# Nanobody designs against an acyl carrier protein

The target is an acyl carrier protein from Micromonospora.

Target sequence: MSSRLVRLVADVLALPVDQVDAQTGPATTAAWVSLRHLQIVAAVEDTYGIAITPREIRAVRSVADLRELLARRGIEE

Starting nanobody, numbered sequentially along the chain: QLQLVESGGGLVQAGGSMRLSCAASGNFFIYEMGWHRQAPGKQRELVAKINGGSTDYADSVKGRFTISRDNTKNTVYLQMNSLKVEDTAVYYCAADNLYSGQEYWGQGTQVTVSS

Predicted complex (target, then binder):
Amino acid sequence: MSSRLVRLVADVLALPVDQVDAQTGPATTAAWVSLRHLQIVAAVEDTYGIAITPREIRAVRSVADLRELLARRGIEE
Amino acid sequence: QLQLVESGGGLVQAGGSMRLSCAASGNFFIYEMGWHRQAPGKQRELVAKINGGSTDYADSVKGRFTISRDNTKNTVYLQMNSLKVEDTAVYYCAADNLYSGQEYWGQGTQVTVSS
């Protein structure tokens, strides 16, 4: 079963969930364009009740980076 | 945090049509969007909901109401045709975050159907 974070990212990107994994990111995924990047950040903020800084937004290059960002806030994915 | 603003309500004669709009403050890809209504003295009830390409309607409005969305405008619509006096209610836009269960509601817009 895919994690909630993976399902959320797949939903925003309009991709089948089996095409999204920890290494999925803007450099490896055509659907992950600049607009979708911001949409993913907003969806993560709302779903997990957190705020993501502009520096953190620019540093996200994969789902794994989002997971680590959540972990720094005490949220396990 | 998603904010929702309804518009388009007002007074309409029975048999008439009206379209409600719900503008969202951001995209709603991760939400189930819906319309609810509350008539005087009654509990709020689901009217219609949309999730992806899937729609569902209360029996009392099937064939008369249509929910739709425009993702480029972050807007959900309720097209109401063949209106009846019993459709008189405050109509609320709602969004349910599919991943957290968090609910967001608009302030409501009054629809009054006169005979």

All structures and changes in binding described here are computed predictions, not measurements.

## Design 1: Asn97Phe

Q: The starting nanobody is the first reference. Its Asn97, in CDR3, hydrogen-bonds to target Asp46 and Thr47. What does Asn97Phe do?

A: This design is predicted to bind much more weakly, so Asn97 stays. No reliable binding arrangement emerges. Phenylalanine's side chain cannot make those hydrogen bonds and is probably too bulky for the site.

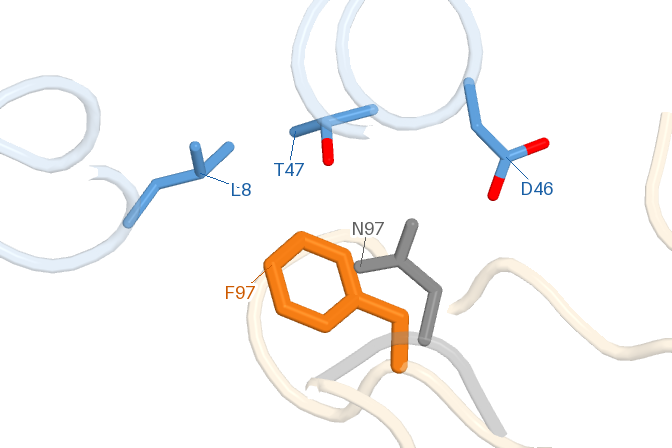
Asn97Phe laid onto the reference pose, with the old side chain gray, the new one orange, and target Leu8, Asp46 and Thr47 blue. Each close-up shows one of several predicted models, with close polar atoms joined by dashes; the text follows the consensus of the predictions, so the two can differ.

## Design 2: Gly52Arg

Q: Binder Gly52, in CDR2, has no consistent contact with the target. How does Gly52Arg fare?

A: It is predicted to bind more tightly and becomes the reference. Arg52 forms a salt bridge with target Asp11, hydrogen-bonds to its backbone, and rests against both Asp11 and Ala14. The gain likely comes from giving an unpaired acidic residue a positive partner.

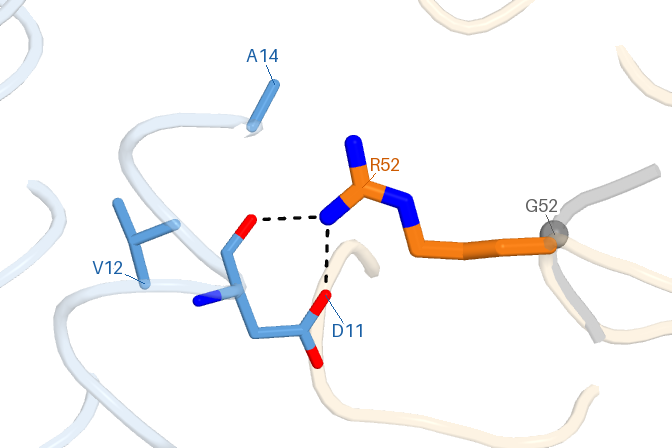
Gly52Arg with target Asp11, Val12 and Ala14.

## Design 3: Leu98Lys

Q: In the binder's CDR3, Leu98 makes no lasting contact with the target. What follows from Leu98Lys?

A: The nanobody is now predicted to bind much more tightly, and this design, carrying Arg52 and Lys98, becomes the reference. Lys98 forms its own salt bridge with target Asp11. Its long, flexible side chain seems well suited to bringing a positive charge to that helix, which leucine cannot do.

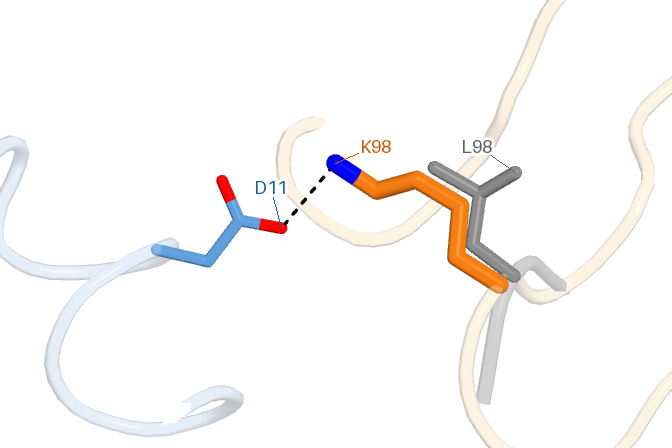
Leu98Lys with target Asp11.

## Design 4: Asn97Ser

Q: Asn97Ser puts a shorter polar side chain where the binder hydrogen-bonds to target Asp46 and Thr47. What is the effect?

A: The serine design is predicted to bind much more weakly and is set aside. Ser97 keeps the bond to Asp46 but loses the one to Thr47, and the nanobody shifts. Binder Ile30 and Ser100 gain contacts with target Asp46, while binder Asn27 leaves target Gln39. Binder Tyr99 loses its packing against target Arg4 and its bond to the backbone of Arg7. Serine is probably too short to hold the original alignment.

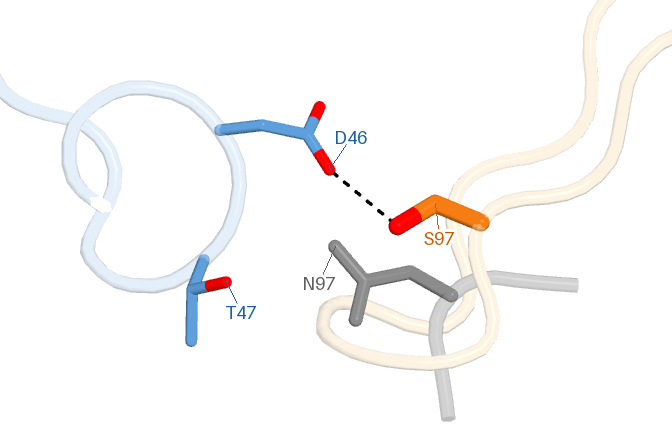
Asn97Ser with target Asp46 and Thr47.

## Design 5: Lys98Thr

Q: Binder Lys98 forms a salt bridge with target Asp11. How does Lys98Thr compare?

A: With threonine, the nanobody is predicted to bind much more weakly, so the reference keeps lysine. Thr98 finds no stable partner, and binder Asn27 loses touch with target Gln39. A short, neutral side chain apparently cannot replace the charge pair, even though it is polar.

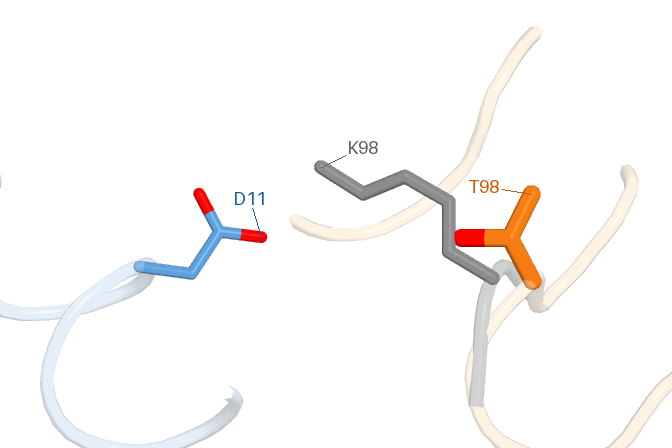
Lys98Thr with target Asp11.

## Design 6: Phe29Tyr

Q: Binder Phe29, in CDR1, lies against target Val12 and Arg36. What happens when Phe29Tyr adds a hydroxyl to the ring?

A: Predicted binding is about the same, and Phe29 stays. Tyr29 hydrogen-bonds to target Arg36 and touches Arg36 and Gln39, but no longer meets Val12. The new polar interaction may roughly offset the lost hydrophobic one.

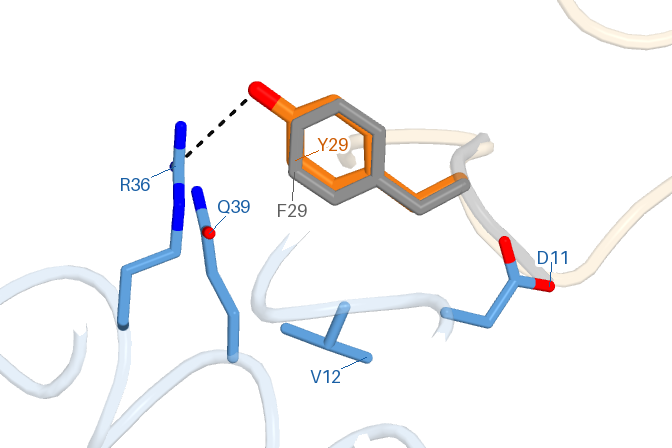
Phe29Tyr with target Asp11, Val12, Arg36 and Gln39.

## Design 7: Ser100Thr

Q: Binder Ser100, in CDR3, sits against target Thr47. Ser100Thr keeps the hydroxyl and adds a methyl group. What results?

A: This design is predicted to bind much more weakly, and the mutation is dropped. The modelled complex is too uncertain for its contacts to explain why. One possibility is that this spot has no room for a side chain that branches next to the backbone.

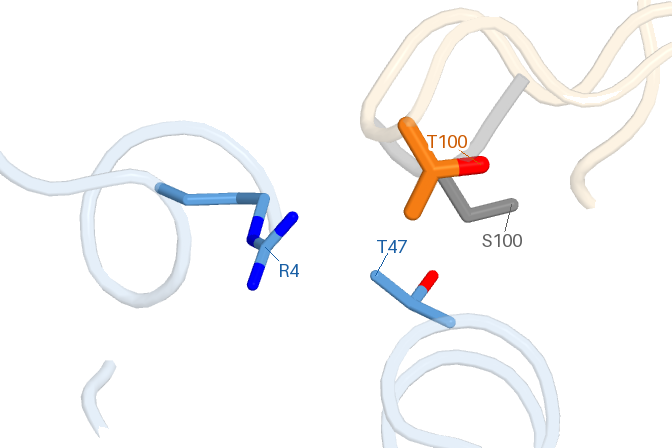
Ser100Thr with target Arg4 and Thr47.

## Design 8: Tyr99Met

Q: Binder Tyr99, in CDR3, lies along target Arg4, Arg7, Leu8 and Asp11. Its backbone hydrogen-bonds to Arg4, and it also bonds to Asp11 and the backbone of Arg7. What does Tyr99Met do?

A: The methionine design is predicted to bind much more weakly, so tyrosine remains. The nanobody cannot be placed on the target with confidence. Flexible methionine offers neither a flat ring nor a hydroxyl, and probably cannot anchor the loop on this helix.

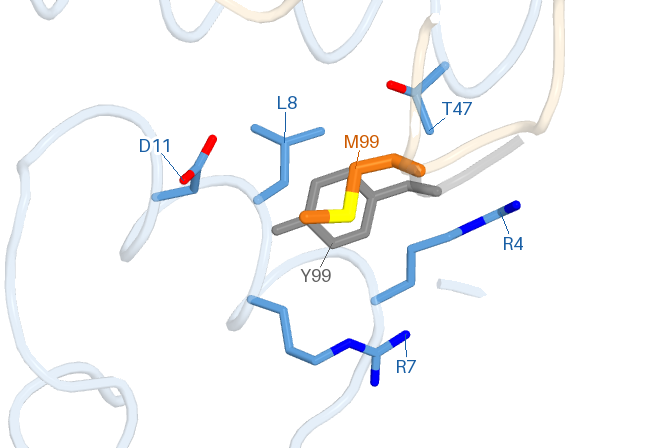
Tyr99Met with target Arg4, Arg7, Leu8, Asp11 and Thr47.

## Design 9: Lys98Pro

Q: Lys98Pro replaces the binder lysine that pairs with target Asp11 with a residue that stiffens the backbone. How does it fare?

A: It is predicted to bind much more weakly and is not kept. Pro98 makes no consistent target contact. Binder Tyr31 gains packing against target Asp46, as does binder Tyr99 against target Thr47, but these apparently cannot make up for the missing salt bridge.

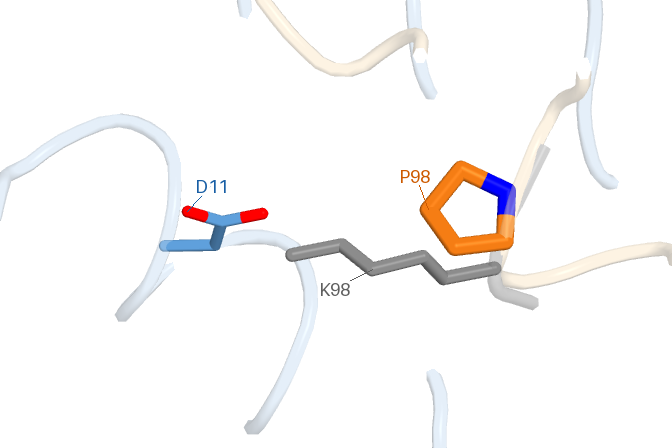
Lys98Pro with target Asp11.

## Design 10: Tyr99Phe

Q: Binder Tyr99 combines hydrogen bonding with packing along target Arg4, Arg7, Leu8 and Asp11. What happens when Tyr99Phe removes its hydroxyl?

A: The nanobody is predicted to bind much more weakly, and the reference stands. Phe99 touches the same residues and keeps the backbone bond to Arg4, but the bonds to Asp11 and the Arg7 backbone disappear. Packing against target Asp46 also passes from binder Tyr104 to Tyr31. Since the ring's contacts survive, the hydroxyl's hydrogen bonds are the likely difference.

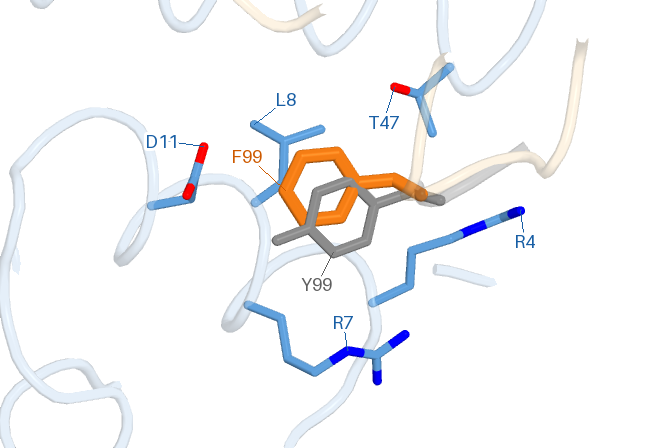
Tyr99Phe with target Arg4, Arg7, Leu8, Asp11 and Thr47.

## Design 11: Asn27Gly

Q: Binder Asn27, in CDR1, rests against target Gln39. What is the effect of removing its side chain with Asn27Gly?

A: The design is predicted to bind about as tightly as the reference, which keeps Asn27. Gly27 has no regular contact with the target, suggesting that the packing against Gln39 contributes little.

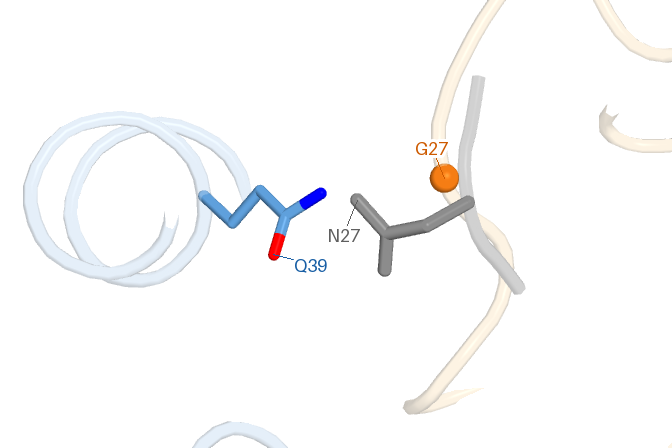
Asn27Gly with target Gln39.

## Design 12: Arg52Gly

Q: Binder Arg52 forms a salt bridge with target Asp11 and hydrogen-bonds to its backbone. What does the reversal, Arg52Gly, do in the current reference?

A: Predicted binding is essentially unchanged, and Arg52 stays. Gly52 makes neither interaction. Arginine helps in design 2, where binder position 98 is leucine, but here Lys98 also pairs with Asp11. That may make the arginine largely redundant: a mutation's value can depend on the rest of the design.

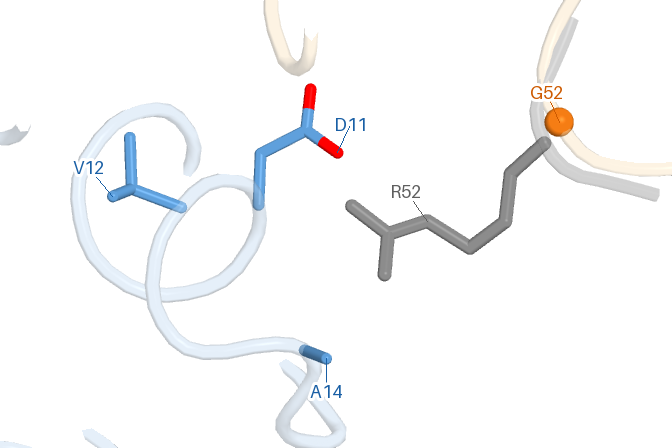
Arg52Gly with target Asp11, Val12 and Ala14.

## Design 13: Phe29Ile

Q: The ring of binder Phe29 touches target Val12 and Arg36. How does Phe29Ile, with its branched aliphatic side chain, compare?

A: This design is predicted to bind more tightly and becomes the reference, adding Ile29 to Arg52 and Lys98. Ile29 touches only Val12. With no new partner, the contacts alone do not explain the gain, though compact isoleucine may fit against the valine better than an aromatic ring does.

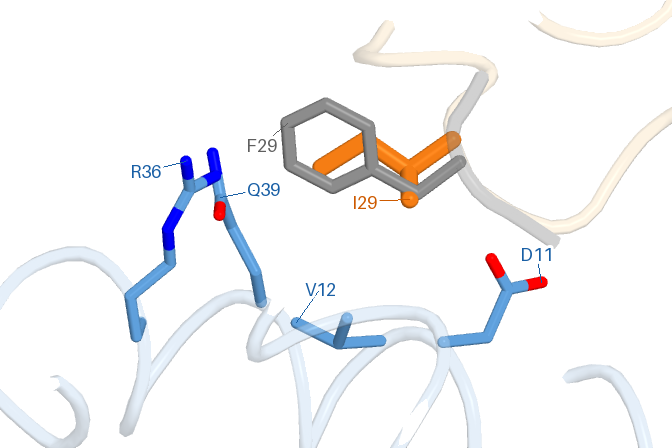
Phe29Ile with target Asp11, Val12, Arg36 and Gln39.

## Design 14: Asn97Tyr

Q: Binder Asn97 still hydrogen-bonds to target Asp46 and Thr47. What follows when Asn97Tyr exchanges its amide for a ring bearing a hydroxyl?

A: The tyrosine design is predicted to bind much more weakly and is discarded. It yields no dependable model of the complex. Together with the phenylalanine and serine results, this suggests that the site needs hydrogen-bonding groups at just the reach asparagine provides.

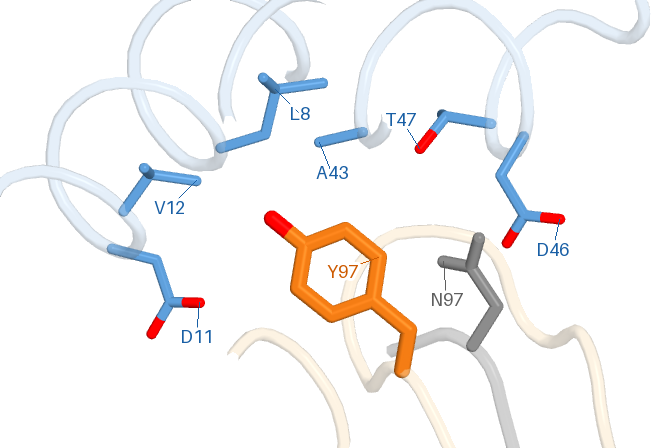
Asn97Tyr with target Leu8, Asp11, Val12, Ala43, Asp46 and Thr47.

## Design 15: Met33Val

Q: Binder Met33, in CDR1, has no sustained contact with the target. What does Met33Val do?

A: Binding is predicted to stay about level, so the reference retains methionine. Val33 does not engage the target either. Binder Ile29 picks up a contact with target Gln39, apparently to little effect.

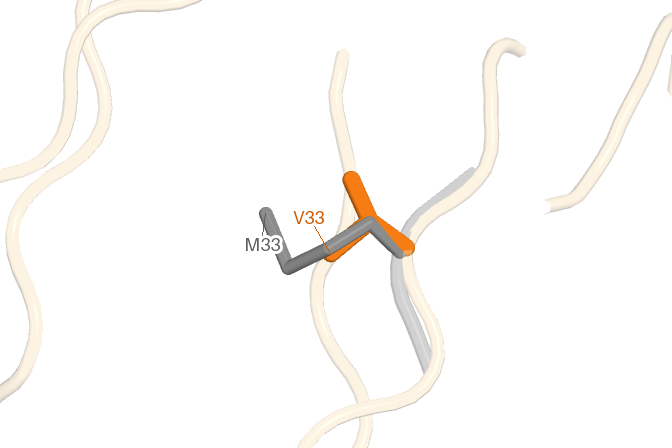
Met33Val, with no target residue near enough to be drawn.

## Design 16: Lys98His

Q: Lys98His places an imidazole ring where the binder forms a salt bridge with target Asp11. What is the result?

A: The nanobody is predicted to bind more weakly, although the loss is smaller than with threonine or proline, and Lys98 stays. His98 makes no stable target contact. Histidine is shorter than lysine and mostly uncharged at neutral pH, which probably explains the lost salt bridge.

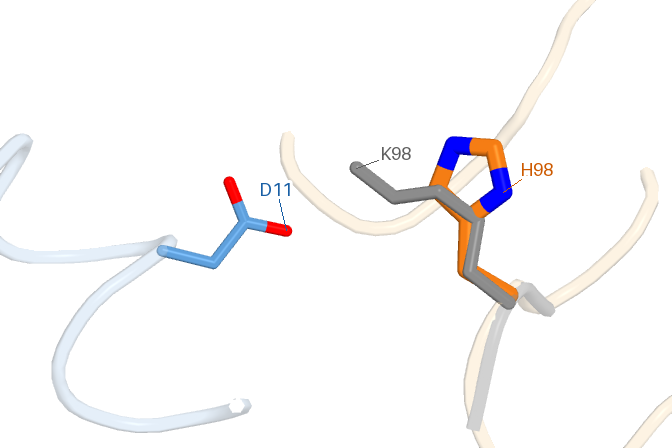
Lys98His with target Asp11.

## The resulting nanobody

Design 13 is the best overall. It carries Phe29Ile, Gly52Arg and Leu98Lys, has a confidently modelled interface, and is predicted to bind much more tightly than the starting nanobody.

Final sequence: QLQLVESGGGLVQAGGSMRLSCAASGNFIIYEMGWHRQAPGKQRELVAKINRGSTDYADSVKGRFTISRDNTKNTVYLQMNSLKVEDTAVYYCAADNKYSGQEYWGQGTQVTVSS

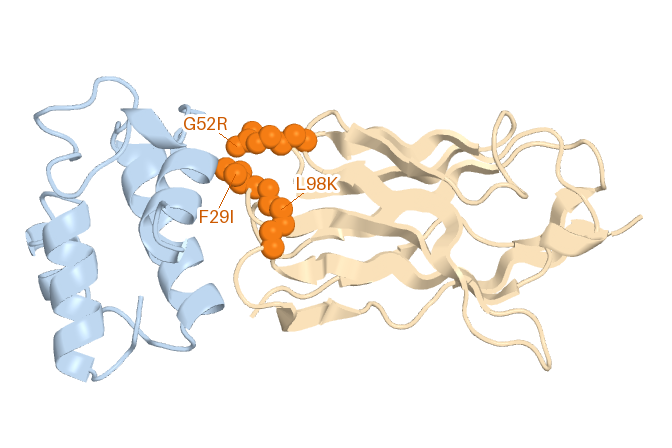
The whole final complex, with the target pale blue, the binder pale orange, and the side chains that differ from the start as orange spheres.

## What this target wants from a binder

The predictions favor a CDR3 that links two helical patches on the target, one running from Arg4 to Val12 and the other around Asp46 and Thr47. At the first, they favor a long, positive side chain at binder position 98 to pair with target Asp11, and tyrosine at binder position 99, complete with its hydroxyl. At the second, they favor the amide of binder Asn97 and the small side chain of binder Ser100. Binder Tyr31 and Tyr104 also hydrogen-bond to target Asp46, and binder Ile30 touches target Ala43, but no mutation tests their importance.

Outside CDR3, the predictions prefer isoleucine to an aromatic ring at binder position 29, against target Val12. Binder Arg52 appears dispensable once Lys98 is present, and binder positions 27 and 33 tolerate the mutations tried.

The binder changes to avoid, according to the predictions, are an aromatic or shortened side chain at 97, a shorter or uncharged one at 98, loss of the tyrosine hydroxyl or ring at 99, and the extra branch of threonine at 100.